The target is a cAMP phosphodiesterase from Synechococcales, possibly a single domain of it.

Target sequence: MVPVVMARDATDSKSASNDDIFLYSGIGSSYVCNARAAGIEFPKAVGIAAATYVQVLNGRHGGQVASAGNEKLSNEQLFAGAEFQVITGALQYCPKDVPTDVKSRVEEAIKRTKQKASE

Starting minibinder sequence: QNKVEKTARKMQEAIDRLEDLLEELEDEDDDSEDDREAKKNLRMMIATSKKAKKKFLKREKRKLENQ

This is the structural model for those sequences.
Amino acid sequence: MVPVVMARDATDSKSASNDDIFLYSGIGSSYVCNARAAGIEFPKAVGIAAATYVQVLNGRHGGQVASAGNEKLSNEQLFAGAEFQVITGALQYCPKDVPTDVKSRVEEAIKRTKQKASE
Amino acid sequence: QNKVEKTARKMQEAIDRLEDLLEELEDEDDDSEDDREAKKNLRMMIATSKKAKKKFLKREKRKLENQ
């Protein structure tokens, strides 16, 4: 008879679901819209929202996102993804508050992603 | 007037979402550094959003008084 050894989860957290990601990115984007209305510069507002998003991912979810195969992502990877999602949502919710050069960069990134998916 | 009310509602919905997430984190027994920093930043984001809503409403009230 072989005893069962309970392996401890190395992350101590469960991965963020797509629903979690939509919640956090939506919260971040909505905050950016309010911050812009208060006169806060767009890069600063996005930076705060993205940093908070990463802190929630690390604190609640061990830095793991289910769509990434439940592997722990680096803080650099998490921040870049959070930034993109927050900006994309802000373009949807308050497009007039997003700088034109930022709009162009996001549109190019989306186009590149669509090209990869069709290849 | 309907546009002002719709905008204020959207601003309040953002505040409510932030407060709901903060409440969830406060109910959890996680005292990690990331959790503490997230709560700190959420509180700041809520304060900023409330100030933004207050300033917006005050500005729109002054516009009506100046008509």

All structures and binding outcomes described here are computed, and none has been measured.

## Round 1

Following M11N and D34S, the binder is predicted to hold the target far less tightly than the starting design does. Binder position 11, on the first helix, still touches target Asn34 but trades a greasy side chain for a polar one. On the second helix, Asp34 rests against target Gln55 and Asn58, whereas the shorter serine keeps only Asn58. Either change could be responsible, and the starting sequence remains the working design.

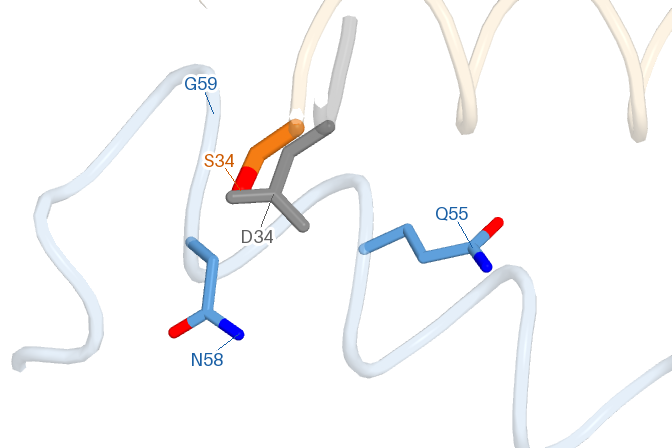
D34S beside target Gln55, Asn58 and Gly59, with the old side chain gray, the new one orange and target residues blue. Dashes in these pictures mark polar contacts in a single prediction; some don't hold up in repeat predictions, and the text doesn't count them.

## Round 2

For M11E and D34E, the model expects binding to fall. The binder's Glu11 still meets target Asn34, while its Glu34 keeps the negative charge but loses target Gln55. Both rounds remove the methionine and that Gln55 contact, so their effects cannot be separated. Neither change is kept.

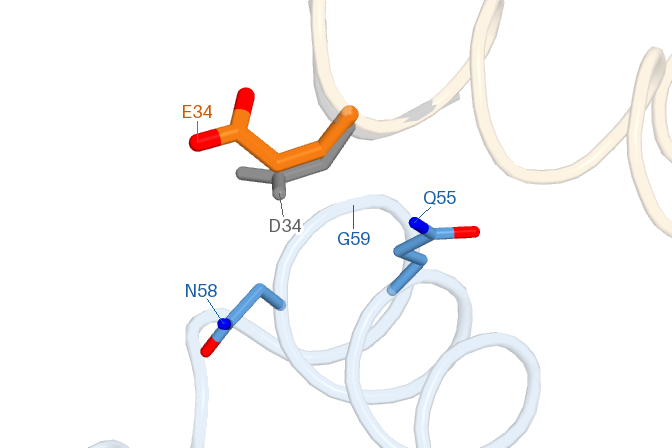
D34E near target Gln55, Asn58 and Gly59.

## Round 3

As for R17K, L42H and S49D, predicted binding ends up far worse, and the binder cannot be placed reliably. In the working design, Arg17 lies against target Ile27 and hydrogen-bonds to Ser30, Leu42 touches target Thr52, and Ser49 touches target Asn34. Burying histidine or a charged aspartate may be costly, but there are no dependable new contacts to check. All three are dropped.

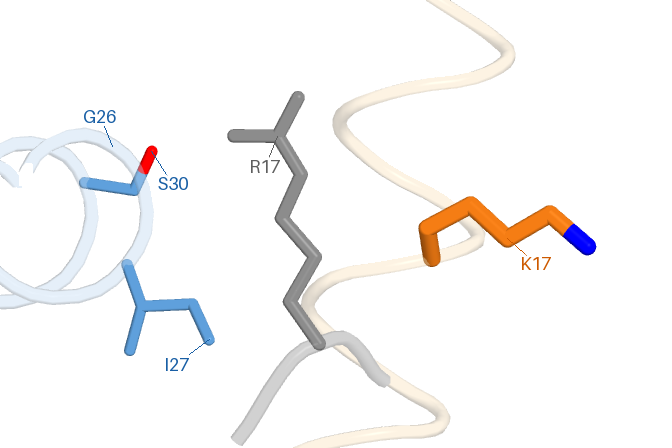
R17K laid onto the earlier design's pose, with target Gly26, Ile27 and Ser30.

## Round 4

L18V, L21M and M45K on the binder send predicted binding sharply down, leaving no trustworthy arrangement of the complex. Binder Leu18 and Leu21 normally share target Ile27, with Leu21 also reaching target Tyr24, while Met45 spans the target's Tyr31, Ile48 and Thr52. Lysine is a plausible culprit, since a charge gives up water reluctantly to enter a largely nonpolar patch, but it is not tested alone. The working design stands.

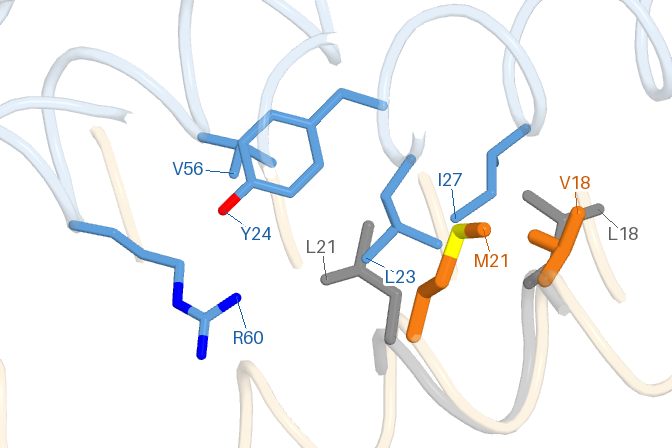
L21M and L18V laid onto the earlier design's pose, near target Leu23, Tyr24 and Ile27.

## Round 5

Relative to the working design, L18M and T48V make the modelled interaction stronger. On the first helix, binder position 18 switches from target Ile27 to Tyr31, an aromatic ring that suits a flexible methionine. On the second, Val48 replaces threonine's hydroxyl with a methyl group, keeping target Tyr31 and Ala35 and adding Ile40.

Better nonpolar packing around target Tyr31 probably explains the gain, which comes even though binder Met11 loses contact with target Asn34. Both changes are carried forward, and they share the credit.

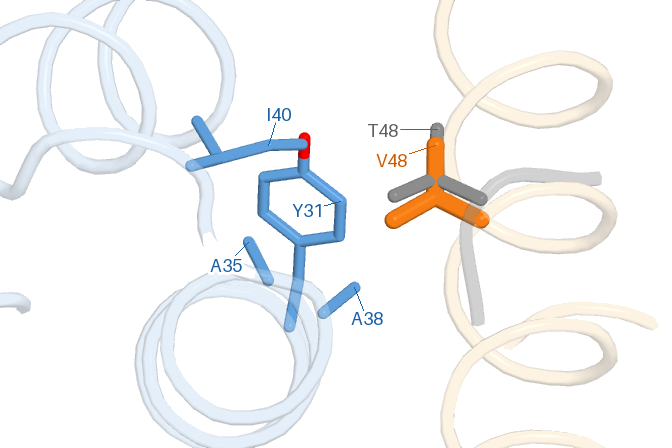
T48V among target Tyr31, Ala35, Ala38 and Ile40.

## Round 6

Following E24D, D35T and M44L, the binder is expected to bind more tightly. Its Leu44 sits against target Ile48, as methionine did, and Thr35 grazes target Gly59, where aspartate had no steady partner. Shortening binder Glu24 reduces a salt bridge with target Arg60 to a faint touch, and binder Asn41 loses its hydrogen bond to target Thr52.

These contacts do not explain the improvement, although leucine may lose less freedom than methionine on binding. All three changes join the working design.

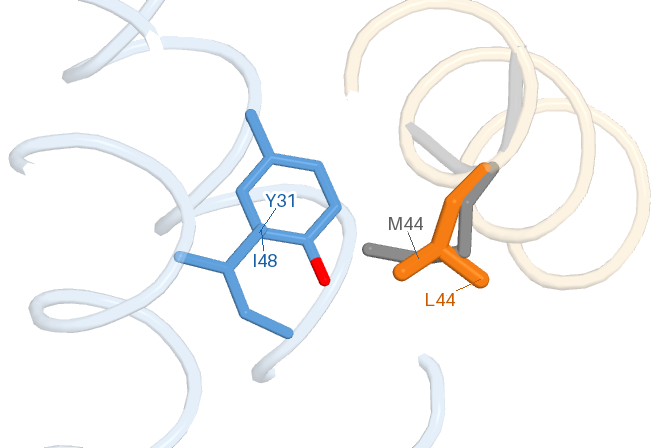
M44L beside target Tyr31 and Ile48.

## Round 7

For R17E, A38L and R59A, the model expects binding to fall steeply and finds no convincing placement. The changes reverse the charge at binder position 17, beside target Leu23 and Ile27, and remove an arginine that only brushes target Ala37. They also enlarge binder Ala38, which sits close enough to target Gln55 to hydrogen-bond through its backbone. Leucine may crowd that approach. None is retained.

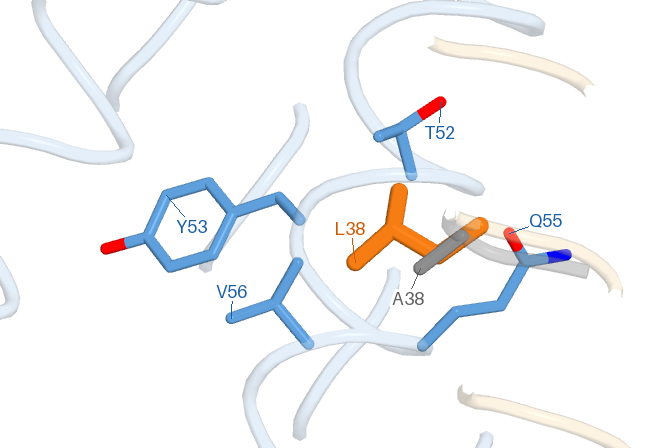
A38L laid onto the earlier design's pose, with target Thr52, Tyr53, Gln55 and Val56.

## Round 8

With M18L, N41R and A47S, the design ends up binding worse in the prediction. Binder Leu18 returns from target Tyr31 to Ile27, and Ser47, like the alanine before it, has no steady partner. Arg41 preserves asparagine's contact with target Thr52 and hydrogen bond to Gln55, and adds Ala51.

Elsewhere, binder Met11 and Ala14 gain contacts, but Glu37 leaves target Gln55, Leu44 leaves target Ile48, and Ser49 loses a hydrogen bond to target Asn34. The losses along the second helix may outweigh the gains, and the changes are discarded.

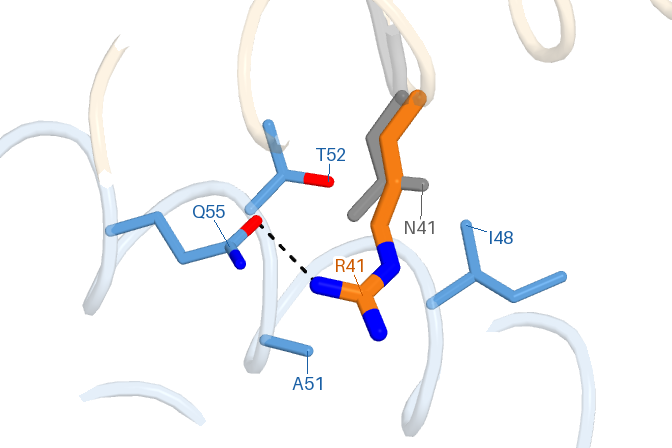
N41R with target Ile48, Ala51, Thr52 and Gln55.

## Round 9

L21Y, D24A and E37I take predicted binding far below that of the working design. Binder Tyr21 keeps target Tyr24 and Ile27 and adds Val56, Ile37 still meets target Gln55, and Ala24 loses the faint touch on target Arg60. Meanwhile, binder Arg17 leaves target Ile27, Leu42 leaves target Thr52, and the backbone bond from Ala38 to target Gln55 breaks. The bulky tyrosine may shift the binder, although Asn41 regains its bond to target Thr52. Nothing is carried forward.

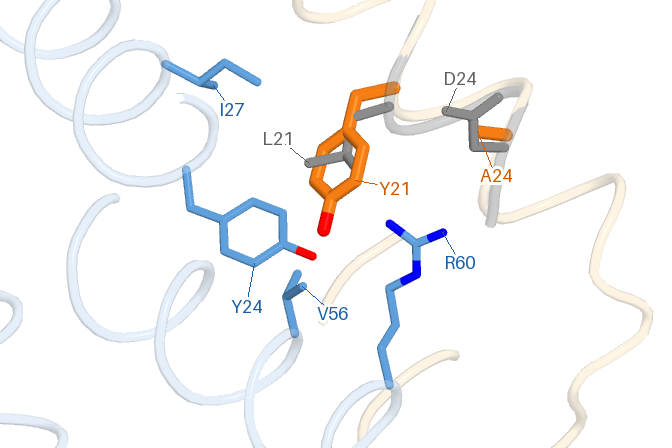
L21Y and D24A near target Tyr24, Ile27, Val56 and Arg60.

## Round 10

Relative to the working design, A14H and E37Q leave the computed interaction about as strong. Binder Ala14 only skims target Ser30 and Asn34, whereas histidine settles against the target's Gly26, Ser30 and Tyr93. Binder Gln37 keeps target Gln55, suggesting that a charge here is dispensable. Other contacts are traded: target Ile27, for example, gains binder Met18 and Met45 but loses Arg17 and Leu21. The exchanges seem to cancel, and the working design stays.

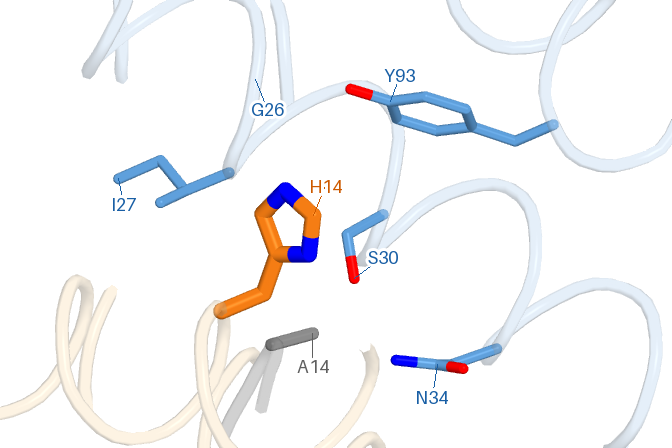
A14H with target Gly26, Ser30, Asn34 and Tyr93.

## Round 11

Following R17M and A38F, the binder is predicted to bind far less tightly, with no reliable position on the target. Methionine could in principle cover target Leu23 and Ile27, as the carbon chain of Arg17 does. Suspicion therefore falls more on the large ring replacing binder Ala38 beside target Gln55. Both changes are dropped.

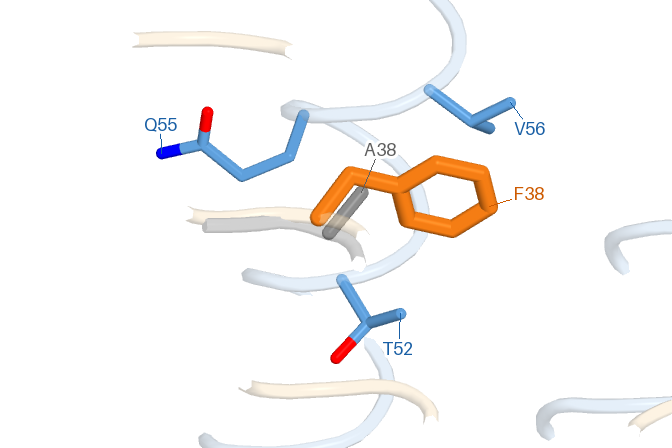
A38F beside target Thr52, Gln55 and Val56.

## Round 12

For D24E, A38M and L44E, the model expects a large fall in binding and cannot settle on a complex. Binder Glu24 has already been accommodated beside target Arg60, making it the least likely cause. Met38 adds bulk near target Gln55, and Glu44 puts a charge where leucine covered target Ile48. Either could do harm, and the set is rejected.

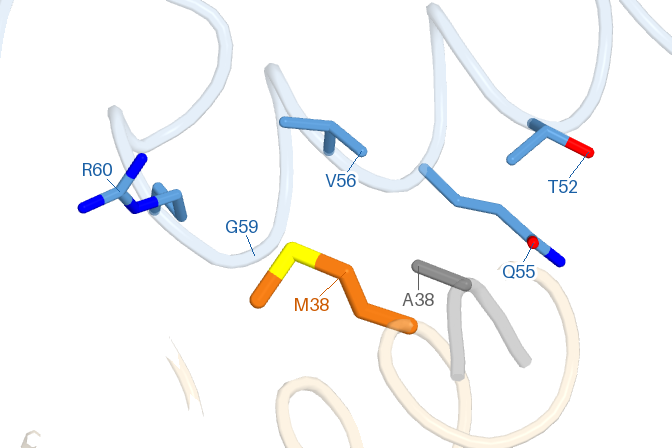
A38M near target Thr52, Gln55, Val56 and Gly59.

## Round 13

As for A38M and M45L, modelled binding ends up far worse, again without a dependable structure. Leucine keeps binder position 45 nonpolar, but it is shorter and branched, and may fail to span target Tyr31, Ile48 and Thr52. Crowding of target Gln55 by binder Met38 could equally account for the result. Neither is kept.

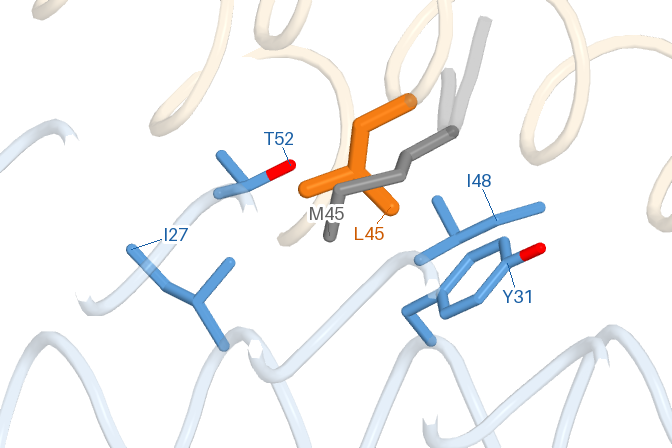
M45L among target Ile27, Tyr31, Ile48 and Thr52.

## Round 14

M18R, D24V and K55R on the binder bring predicted binding far down and leave its placement uncertain. Binder Asp24 and Lys55 make only glancing contact with target Arg60 and Ala38, respectively, so they appear to have little to lose. The likelier problem is a charged arginine replacing Met18 against target Tyr31. The working design is unchanged.

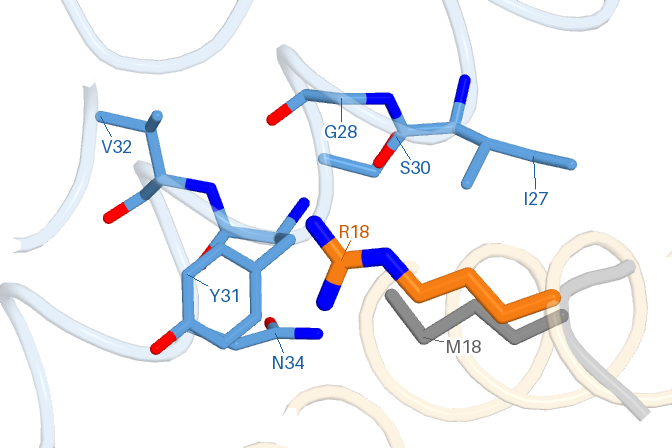
M18R laid onto the earlier design's pose, near target Ile27, Ser30, Tyr31 and Asn34.

## Round 15

Relative to the working design, R17Y and K55I make the predicted interaction neither clearly stronger nor weaker. Binder Tyr17 covers target Leu23 and Ile27 as arginine does, suggesting that nonpolar surface matters more here than positive charge. Ile55 makes fuller contact with target Ala38 than lysine does, but the pair brings no evident benefit and is not adopted.

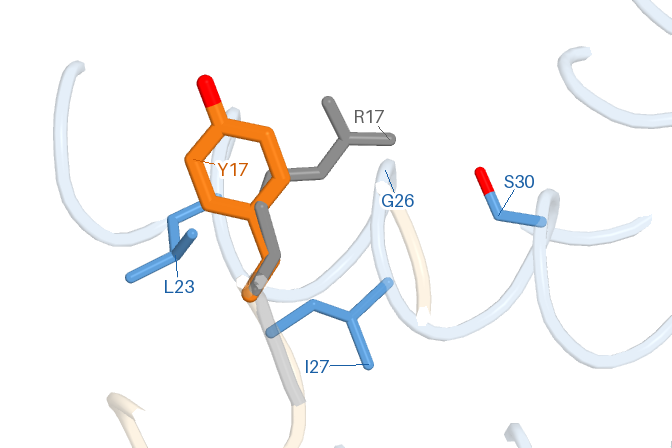
R17Y with target Leu23, Gly26, Ile27 and Ser30.

## Round 16

Following L25F and A38F, the binder is expected to bind much less tightly. Its Phe25 keeps target Arg60 and adds Val56, while Phe38 keeps the backbone bond to target Gln55 and adds Thr52 and Val56. Binder Met18 and Lys55 also gain contacts, but Asp34 loses target Gln55 and Leu42 loses target Thr52.

More contact need not mean a better fit, since the rings may displace their neighbours. Every variant that enlarges binder Ala38 has fared far worse in the model, though always alongside other changes. This pair is also set aside.

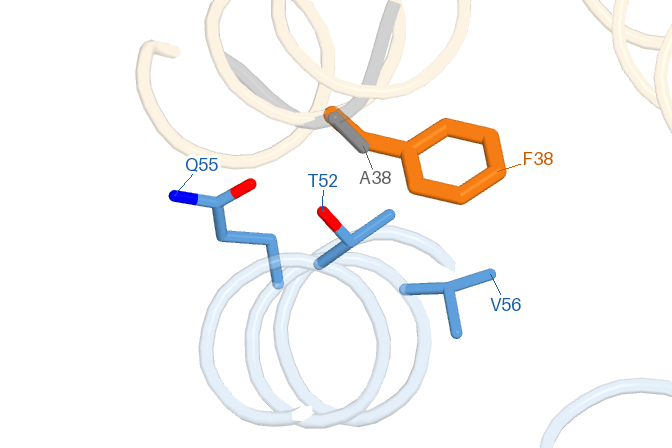
A38F with target Thr52, Gln55 and Val56.

## Round 17

For D24A and N41H, the model expects binding to hold roughly level. Binder Ala24 grazes target Arg60 as aspartate does, which suggests that D24A is not the main problem in round 9. Binder His41 preserves asparagine's contacts with target Thr52 and Gln55, adds a hydrogen bond to Thr52 and reaches Ile48. With no clear gain, neither change is taken up.

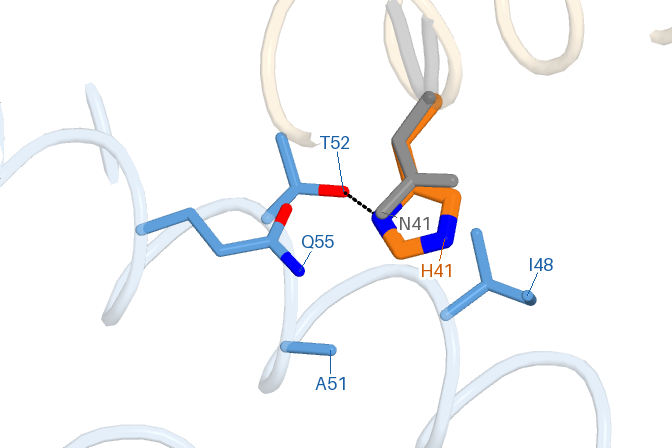
N41H with target Ile48, Ala51, Thr52 and Gln55.

## What the target favors

The best design overall comes from round 6. It carries L18M, E24D, D35T, M44L and T48V, and is predicted to bind better than the start, with a confidently modelled interface.

Final sequence: QNKVEKTARKMQEAIDRMEDLLEDLEDEDDDSEDTREAKKNLRLMIAVSKKAKKKFLKREKRKLENQ

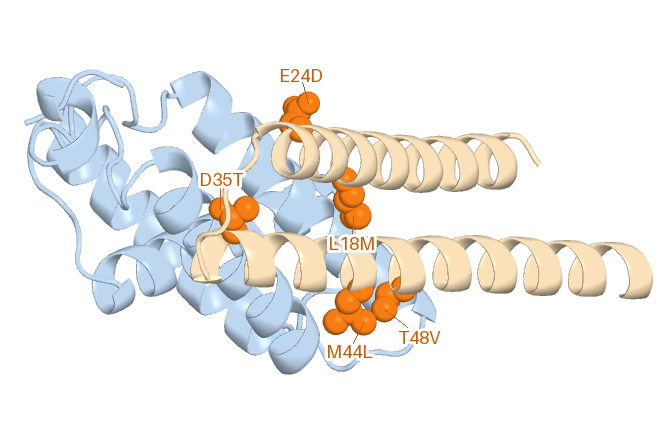
The final complex, with the target pale blue, the binder pale orange and side chains that differ from the start as orange spheres.

The predictions favor a nonpolar core of moderately sized side chains. Binder Met18, Met45 and Val48 gather around target Tyr31, Leu21 covers target Tyr24 and Ile27, and Leu42 and Leu44 meet target Thr52 and Ile48, respectively. Binder position 17 accepts arginine or tyrosine, both of which offer carbon surface to target Leu23 and Ile27.

Around that core, the favored design keeps polar partners. Target Gln55 hydrogen-bonds to the backbone of binder Ala38 and to Asn41, where histidine also seems acceptable, and is flanked by binder Asp34 and Glu37. Binder Ser49 hydrogen-bonds to target Asn34, and Glu28 forms a salt bridge with target Arg60, while a second bridge from binder position 24 appears unnecessary.

Because the changes come in groups, lessons about single positions remain inferences. The most consistent is to keep binder position 38 small. The predictions also argue against charges at binder positions 18, 44, 45 and 49, and against a bulky ring at 21 that gains contact at its neighbours' expense.